A minibinder against a VWFA domain-containing protein

The target was a protein from Rhodospirillales containing a von Willebrand factor A (VWFA) domain. Its site was a largely helical surface, rich in alanine, leucine and other nonpolar residues, with two arginines and a few acidic side chains adding charge.

The target sequence, possibly one domain of the full protein: MARIGWDEWMEPVDLALCLAVDVSASVDFGEFGLMVGGLAAAFREERIQQAIAAGPRGAIAVAVLFWSSAQEVAVPWMRVADAASARALADGIESSPRLPSAGATALGPGMAAGLALLGRFEPQADRLVMDVSGDGRHNLGRAPGPVRDIGVAAGITINGLAVLNEEQDLLAHYEAEVIGGPGAFAMSCADYADFADAIQRKLFREIRGGAIV

The starting binder, 63 residues long: LDELFLYFRKVAYAVDDYTPEEKEEFLEEYRDELWDEIKKLEGVEKNEEDDIFEVLRAFLKHR

Computed backbone of the complex, before any changes:
């Protein structure tokens, strides 16, 4: 929880990015390690750090949410503008305990928690993005599609990374029920061994923004 | 629904010092009153009530 001054915290960012990460029972401890390691490595990459700095405002904000049957904010909102702040974010991600406990894949409620984090983000952000990653279909709580629609109507873009190690058709589920909004996209990777490369490519695209704008 | 999220912030600030249990009790007790205000907002459809309350609950719970 790095503390910065109010004036610096309230400065506009190019992107407010909520990373909503599946920690349901299908994700074992080794796979969890690959996820947090891949995310942390991405923010330690010079390419990612340069993309952040190259935006018109030179900064993004990132929060990390872990979800299963319940949700926990693993990393509260952090402003990322340079190598030091990117490293602080990466360290926070890697040190996050696996909470909430392993459970079901409550994708709708997990997305609602991500929308709440984005909706409560008070600094000006030119783009609001939720980045959902996981390896299972929704199986508890409210369905993801209507929750996605509420977020899209509020101006949030929702992107997805479907890890196909448990369910071969998961990408189609993400495309139908999870993603939405301007420039939304879904990607897949075969398993958690491929997660680090996939998430780096996804984050680079999200951070550079409107490649199609 | 930008108005929706601004309304959610207003509600969240009003109950910010509630315990998690008090926040759930608030949502249950005042659901009809909250919905009466929410449904007046532009872009809110009546069939979205349950999903909107899922997001509002998350607003009260998460920061």
């Amino acid at each position: 929880m790095a503390r910065i001054g109010w004036d610096e915290w309230m400065e506009p960012v190019d992107l407010a990015l909520c990373l909503a990460v599946d920690v349901s029972a299908s994700v074992d401890f080794g796979e969890f390690g690959l996820m947090v390691g891949g995310l942390a490595a991405a923010f330690r990459e010079e390419r990612i750090q340069q993309a952040i700095a190259a935006g018109p405002r030179g900064a993004i904000a990132v929060a990390v949410l872990f979800w299963s049957s319940a949700q926990e904010v693993a990393v509260p909102w952090m402003r990322v503008a340079d190598a030091a702040s990117a490293r602080a974010l990466a360290d926070g991600i890697e040190s996050s305990p696996r909470l909430p406990s392993a459970g079901a894949t409550a994708l709708g409620p997990g997305m609602a928690a991500g929308l709440a984090l984005l909706g409560r983000f008070e600094p000006q952000a030119d783009r609001l993005v939720m980045d959902v990653s996981g390896d299972g279909r929704h199986n508890l709580g409210r369905a993801p599609g209507p929750v996605r629609d509420i977020g899209v109507a509020a101006g949030i873009t929702i992107n997805g990374l479907a890890v196909l190690n448990e369910e071969q058709d998961l990408l189609a589920h993400y495309e139908a029920e999870v993603i939405g909004g301007p420039g939304a996209f879904a990607m897949s990777c075969a398993d958690y061994a491929d997660f680090a490369d996939a998430i780096q490519r996804k984050l680079f695209r999200e951070i550079r923004g409107g490649a199609i704008v | 629904l930008d108005e929706l999220f601004l309304y959610f912030r207003k509600v969240a600030y009003a109950v910010d010092d509630y315990t998690p249990e008090e926040k759930e009790e608030f949502l249950e007790e005042y659901r009809d009153e909250l919905w009466d205000e929410i449904k007046k907002l532009e872009g809110v459809e009546k069939n979205e009530e349950d999903d909107i309350f899922e997001v509002l609950r998350a607003f009260l719970k998460h920061r």

Nothing here was measured experimentally; both the structures and the binding effects were computed predictions.

At the start, the binder engaged mainly through its first and third helices. Its Phe5, Val55, Ala58 and Phe59 covered the nonpolar surface, its Asp50, Asp51 and Glu54 gathered around target Arg142, and its tail lay beside target Arg120. In each step, a script made one or two swaps in the template, meaning the best binder so far.

The first step, p.Arg63Leu, scored far below the template. The binder's terminal arginine had sat near target Arg120, so leucine might have relieved a repulsion between like charges. However, the variant could not be placed reliably on the target, leaving no contacts to explain the loss.

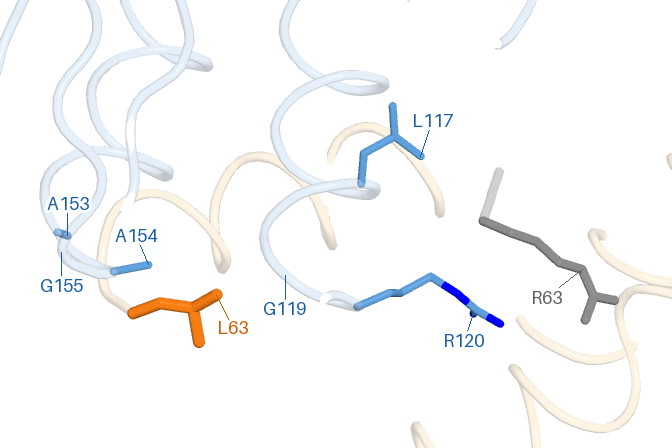
The p.Arg63Leu variant overlaid on the earlier pose near target Leu117, Gly119 and Arg120, with the old side chain gray, the new one orange and target residues blue. Dashes in these pictures mark polar contacts in a single prediction; the discussion ignores those that don't recur across predictions.

Next, p.Ala12Gly gave a large predicted loss. Ala12, in the binder's first helix, had only grazed target Arg120, and the glycine variant had no dependable binding position. Glycine tends to destabilize helices, which may have mattered more than that faint contact.

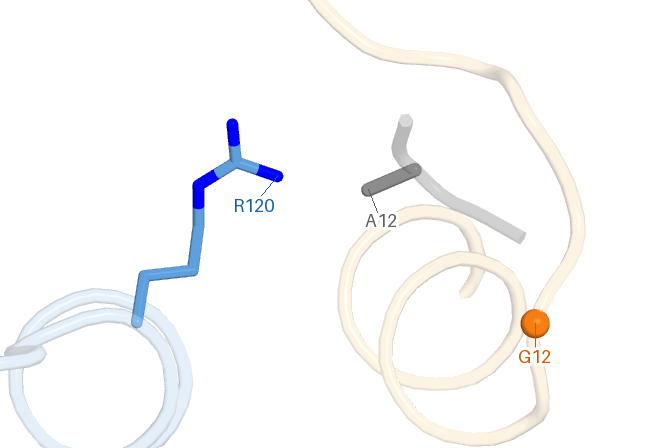
The p.Ala12Gly variant overlaid on the earlier pose beside target Arg120.

With p.His62Tyr, the binder was predicted to bind much more tightly. In the binder's tail, histidine had rested against target Gln71 and Ala113, with a backbone hydrogen bond to Arg120. Tyrosine hydrogen-bonded to target Gln71 and lay against Val73, Ala113 and Leu117, so wider coverage of nonpolar surface plausibly helped. Binder Arg63 also settled against target Arg120, while binder Asp51 lost its packing against Arg142. This variant became the template.

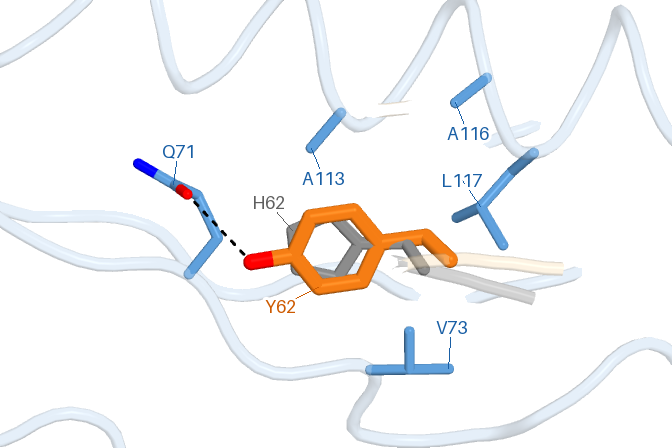
The p.His62Tyr swap among target Gln71, Val73, Ala113 and Leu117.

The pair p.Asp50Val and p.Glu54Ala made predicted affinity much lower. On the binder's third helix, Asp50 had formed a salt bridge with target Arg142, which valine hardly reached. Ala54 still touched that arginine but lacked glutamate's contact with target Pro109. Among other shifts, the salt bridge from binder Asp16 to target Arg120 disappeared. Removing two acids beside an arginine was probably costly, though neither swap could be blamed alone.

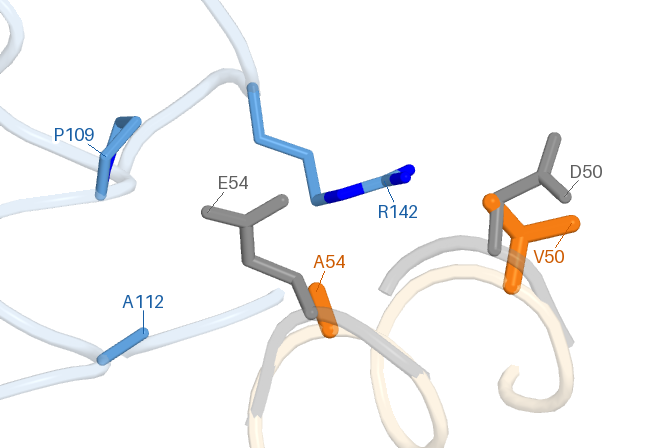
The p.Asp50Val and p.Glu54Ala swaps near target Pro109, Ala112 and Arg142.

Then p.Ala12Gly was tried on the Tyr62 template and scored far below it. Here the binder's alanine had rested against target Arg120, and glycine again left the placement uncertain. The same result in two backgrounds suggested that this methyl group supported the helix, the contact or both.

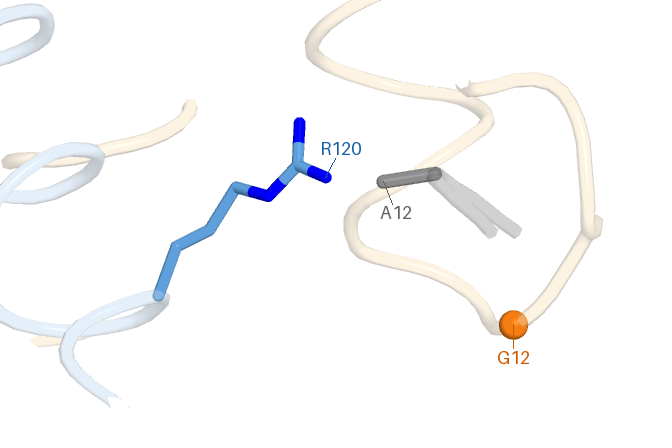
The p.Ala12Gly variant overlaid on the template's pose, with target Arg120.

Combining p.Leu1Phe with p.Arg63Leu produced a large predicted loss. Binder Leu1 had touched target Gly119, whereas phenylalanine found no lasting partner. Leu63 stayed against target Arg120 without the charge conflict, but the binder's Asp16 salt bridge went, as did the contact between its Tyr62 and target Leu117. Either swap could have contributed, although both variants with Leu63 had now fared poorly.

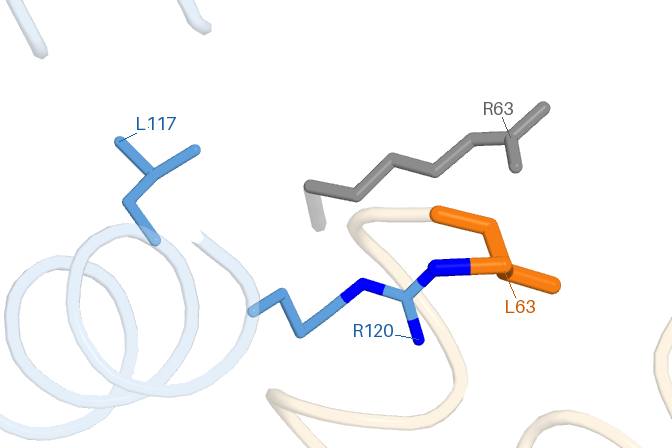
The p.Arg63Leu swap beside target Leu117 and Arg120.

The variant carrying p.Tyr13Met and p.Phe59Leu was predicted to bind far more weakly. Binder Tyr13 had hydrogen-bonded to target Glu122, and binder Phe59 had covered target Ala116, Gly119 and Arg120. Methionine lacks the hydroxyl and leucine the broad ring, but with no trustworthy model of the new complex, and both changed together, the cause stayed unresolved.

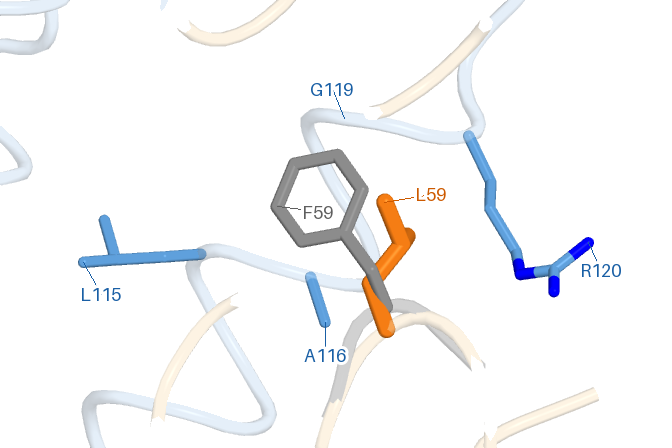
The p.Phe59Leu swap near target Leu115, Ala116, Gly119 and Arg120.

After p.Asp50Glu and p.Asp51Lys, predicted affinity was much lower. Both binder aspartates had formed salt bridges with target Arg142, and Asp51 had also touched target Pro146. No reliable arrangement emerged for the variant. Glutamate preserved the charge while lysine reversed it, making lysine the likelier, though unproven, cause.

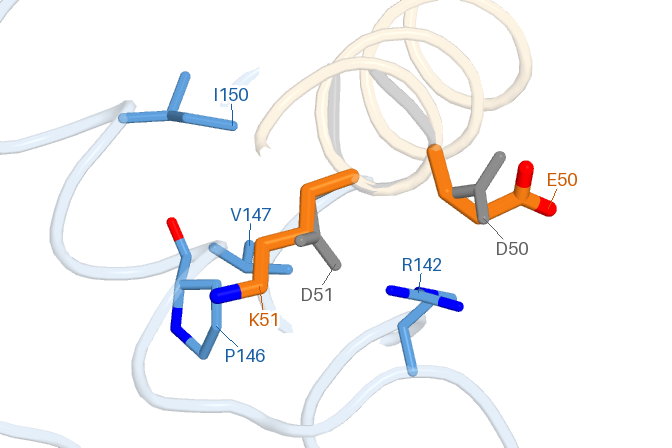
The p.Asp50Glu and p.Asp51Lys variant overlaid on the earlier pose near target Arg142 and Pro146.

The next step, p.Asp2Asn with p.Asn47His, brought a predicted gain. Both positions lay in binder loops. Asn2 kept aspartate's contact with target Ala154 and added a hydrogen bond to the backbone of Ala153. His47 reached target Asp149 and Ile150, where asparagine had made no consistent contact. Binder Leu1, Phe5 and Tyr62 also gained packing against target Leu128, Ile156 and Gln71, respectively. Both swaps were carried into the new template.

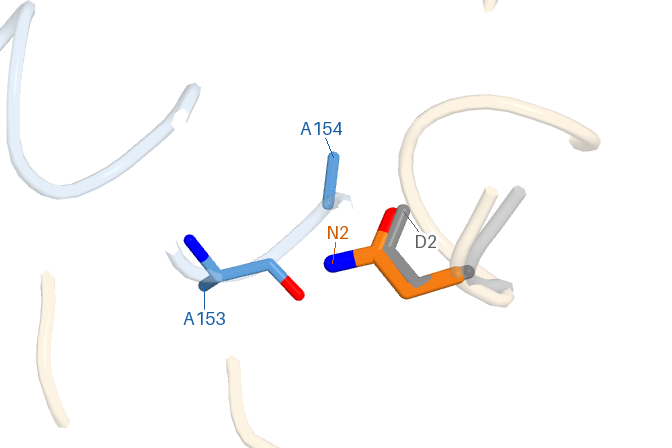
The p.Asp2Asn swap beside target Ala153 and Ala154.

Together, p.Leu1Met and p.Tyr62Glu scored about level with the template, which was kept. Met1 held on to target Gly119 but not Leu128. Glu62 gave up target Gln71 and Ala113, while lying against Ala116 and Leu117 and making a backbone hydrogen bond to Arg120. An aromatic ring therefore seemed dispensable in this background. Glutamate and tyrosine both reached target Leu117, which histidine had not, and that may have been the useful feature.

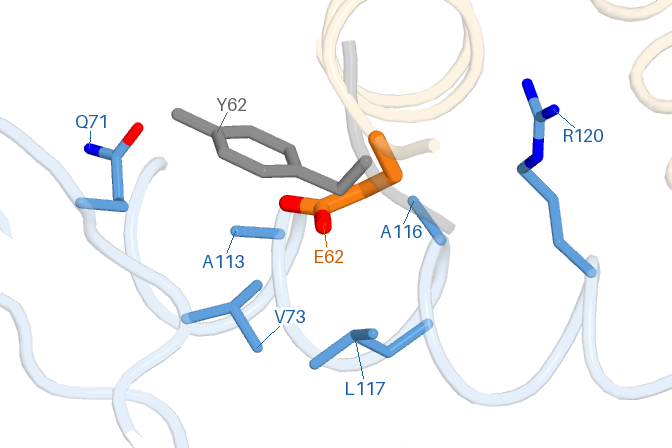
The p.Tyr62Glu swap among target Gln71, Ala116, Leu117 and Arg120.

Predicted affinity was essentially unchanged by p.Ile52Leu. On the binder's third helix, leucine sat against target Ile150, which isoleucine had only brushed in the template, but binder Val55 lost touch with target Leu115. The two effects may have cancelled, and Ile52 stayed.

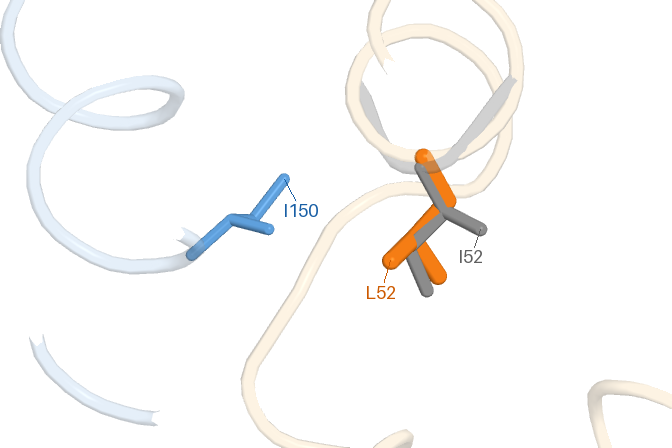
The p.Ile52Leu swap next to target Ile150.

With p.Asn2Ser and p.Arg9Lys, there was no clear predicted gain or loss. Ser2 still touched target Ala154 but lacked the hydrogen bond to Ala153. In the binder's first helix, Arg9 had hydrogen-bonded to the backbone of target Gly119 and Phe121, whereas lysine simply leaned on Gly119. Those bonds appeared nonessential, and the template stood.

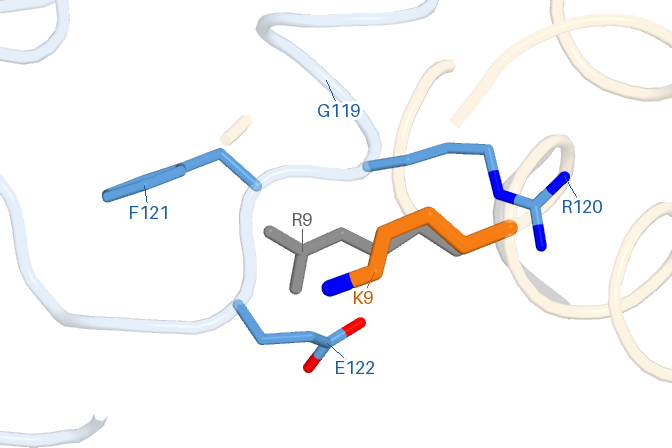
The p.Arg9Lys swap near target Gly119, Arg120, Phe121 and Glu122.

The swaps p.Asp50Leu and p.Lys61Arg scored about the same as the template and were not adopted. Leu50 traded the salt bridge with target Arg142 for packing against it, while binder position 61 had no regular target contact with either side chain. That bridge thus seemed replaceable with binder Asp51 and Glu54 intact. The earlier loss with Val50 and Ala54 may instead have reflected the missing glutamate, or valine's shorter reach and poorer fit to a helix.

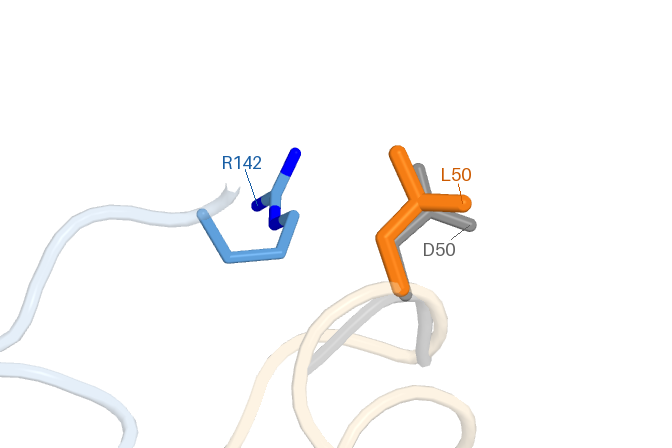
The p.Asp50Leu swap beside target Arg142.

The charge reversal p.Lys10Glu left predicted affinity about where it was. Neither side chain at this position in the binder's first helix engaged the target consistently, which probably explained the indifference. The template kept Lys10.

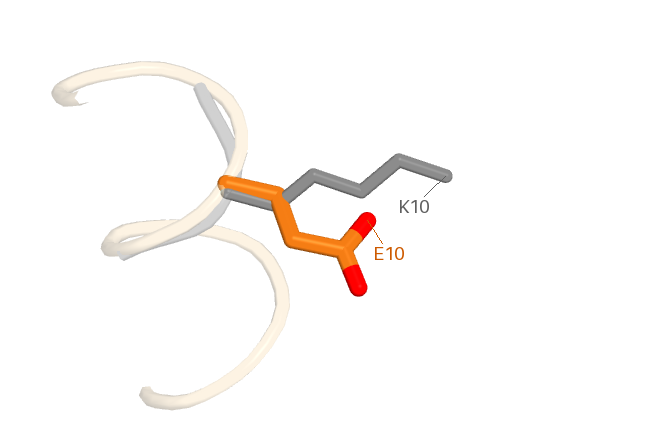
The p.Lys10Glu swap, with no target residue near enough to be drawn.

The reversion p.Asn2Asp was predicted to bind about as tightly as the template, so Asn2 remained. Aspartate kept the contact with target Ala154 and lost the hydrogen bond to Ala153. Because this variant still carried His47, it separated the earlier pair and pointed to p.Asn47His as the main source of that gain.

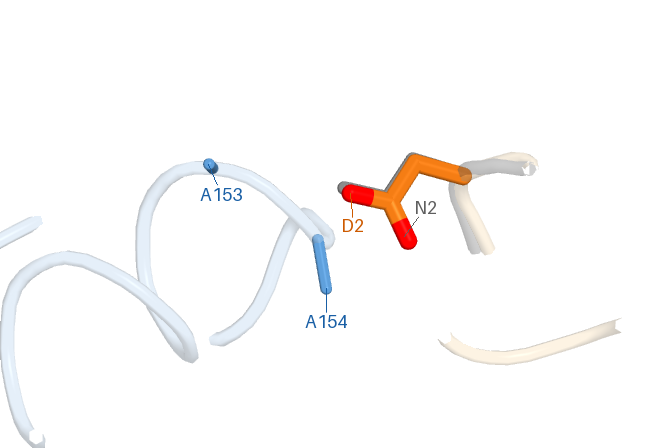
The p.Asn2Asp swap beside target Ala153 and Ala154.

The best design overall carried p.Asp2Asn, p.Asn47His and p.His62Tyr. It scored far above the starting binder, and its interface was predicted with confidence.

Its sequence: LNELFLYFRKVAYAVDDYTPEEKEEFLEEYRDELWDEIKKLEGVEKHEEDDIFEVLRAFLKYR

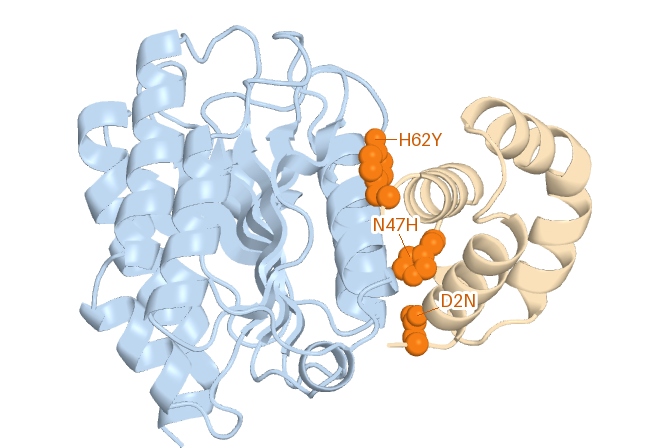
The final complex, with the target pale blue, the binder pale orange and the side chains that differ from the start as orange spheres.

So what did this target want? The predictions favored a binder with a nonpolar center, Phe5, Val55, Ala58 and Phe59, spread over target Ala112, Leu115, Ala116, Gly119 and Ile150, though none of those four was tested alone. The predicted gains came at the edges, from His47 against target Asp149 and Ile150, and from Tyr62 reaching target Leu117, a role glutamate also seemed able to fill. The predictions further favored acids at binder positions 51 and 54 facing target Arg142, and alanine at 12 beside target Arg120.

Binder positions 2, 9, 10, 52 and 61 tolerated the alternatives tried, and position 50 accepted leucine. The changes to avoid, on these predictions, were glycine at 12, leucine at 63, replacing Tyr13 and Phe59 together, and paired swaps that stripped or reversed negative charge around target Arg142.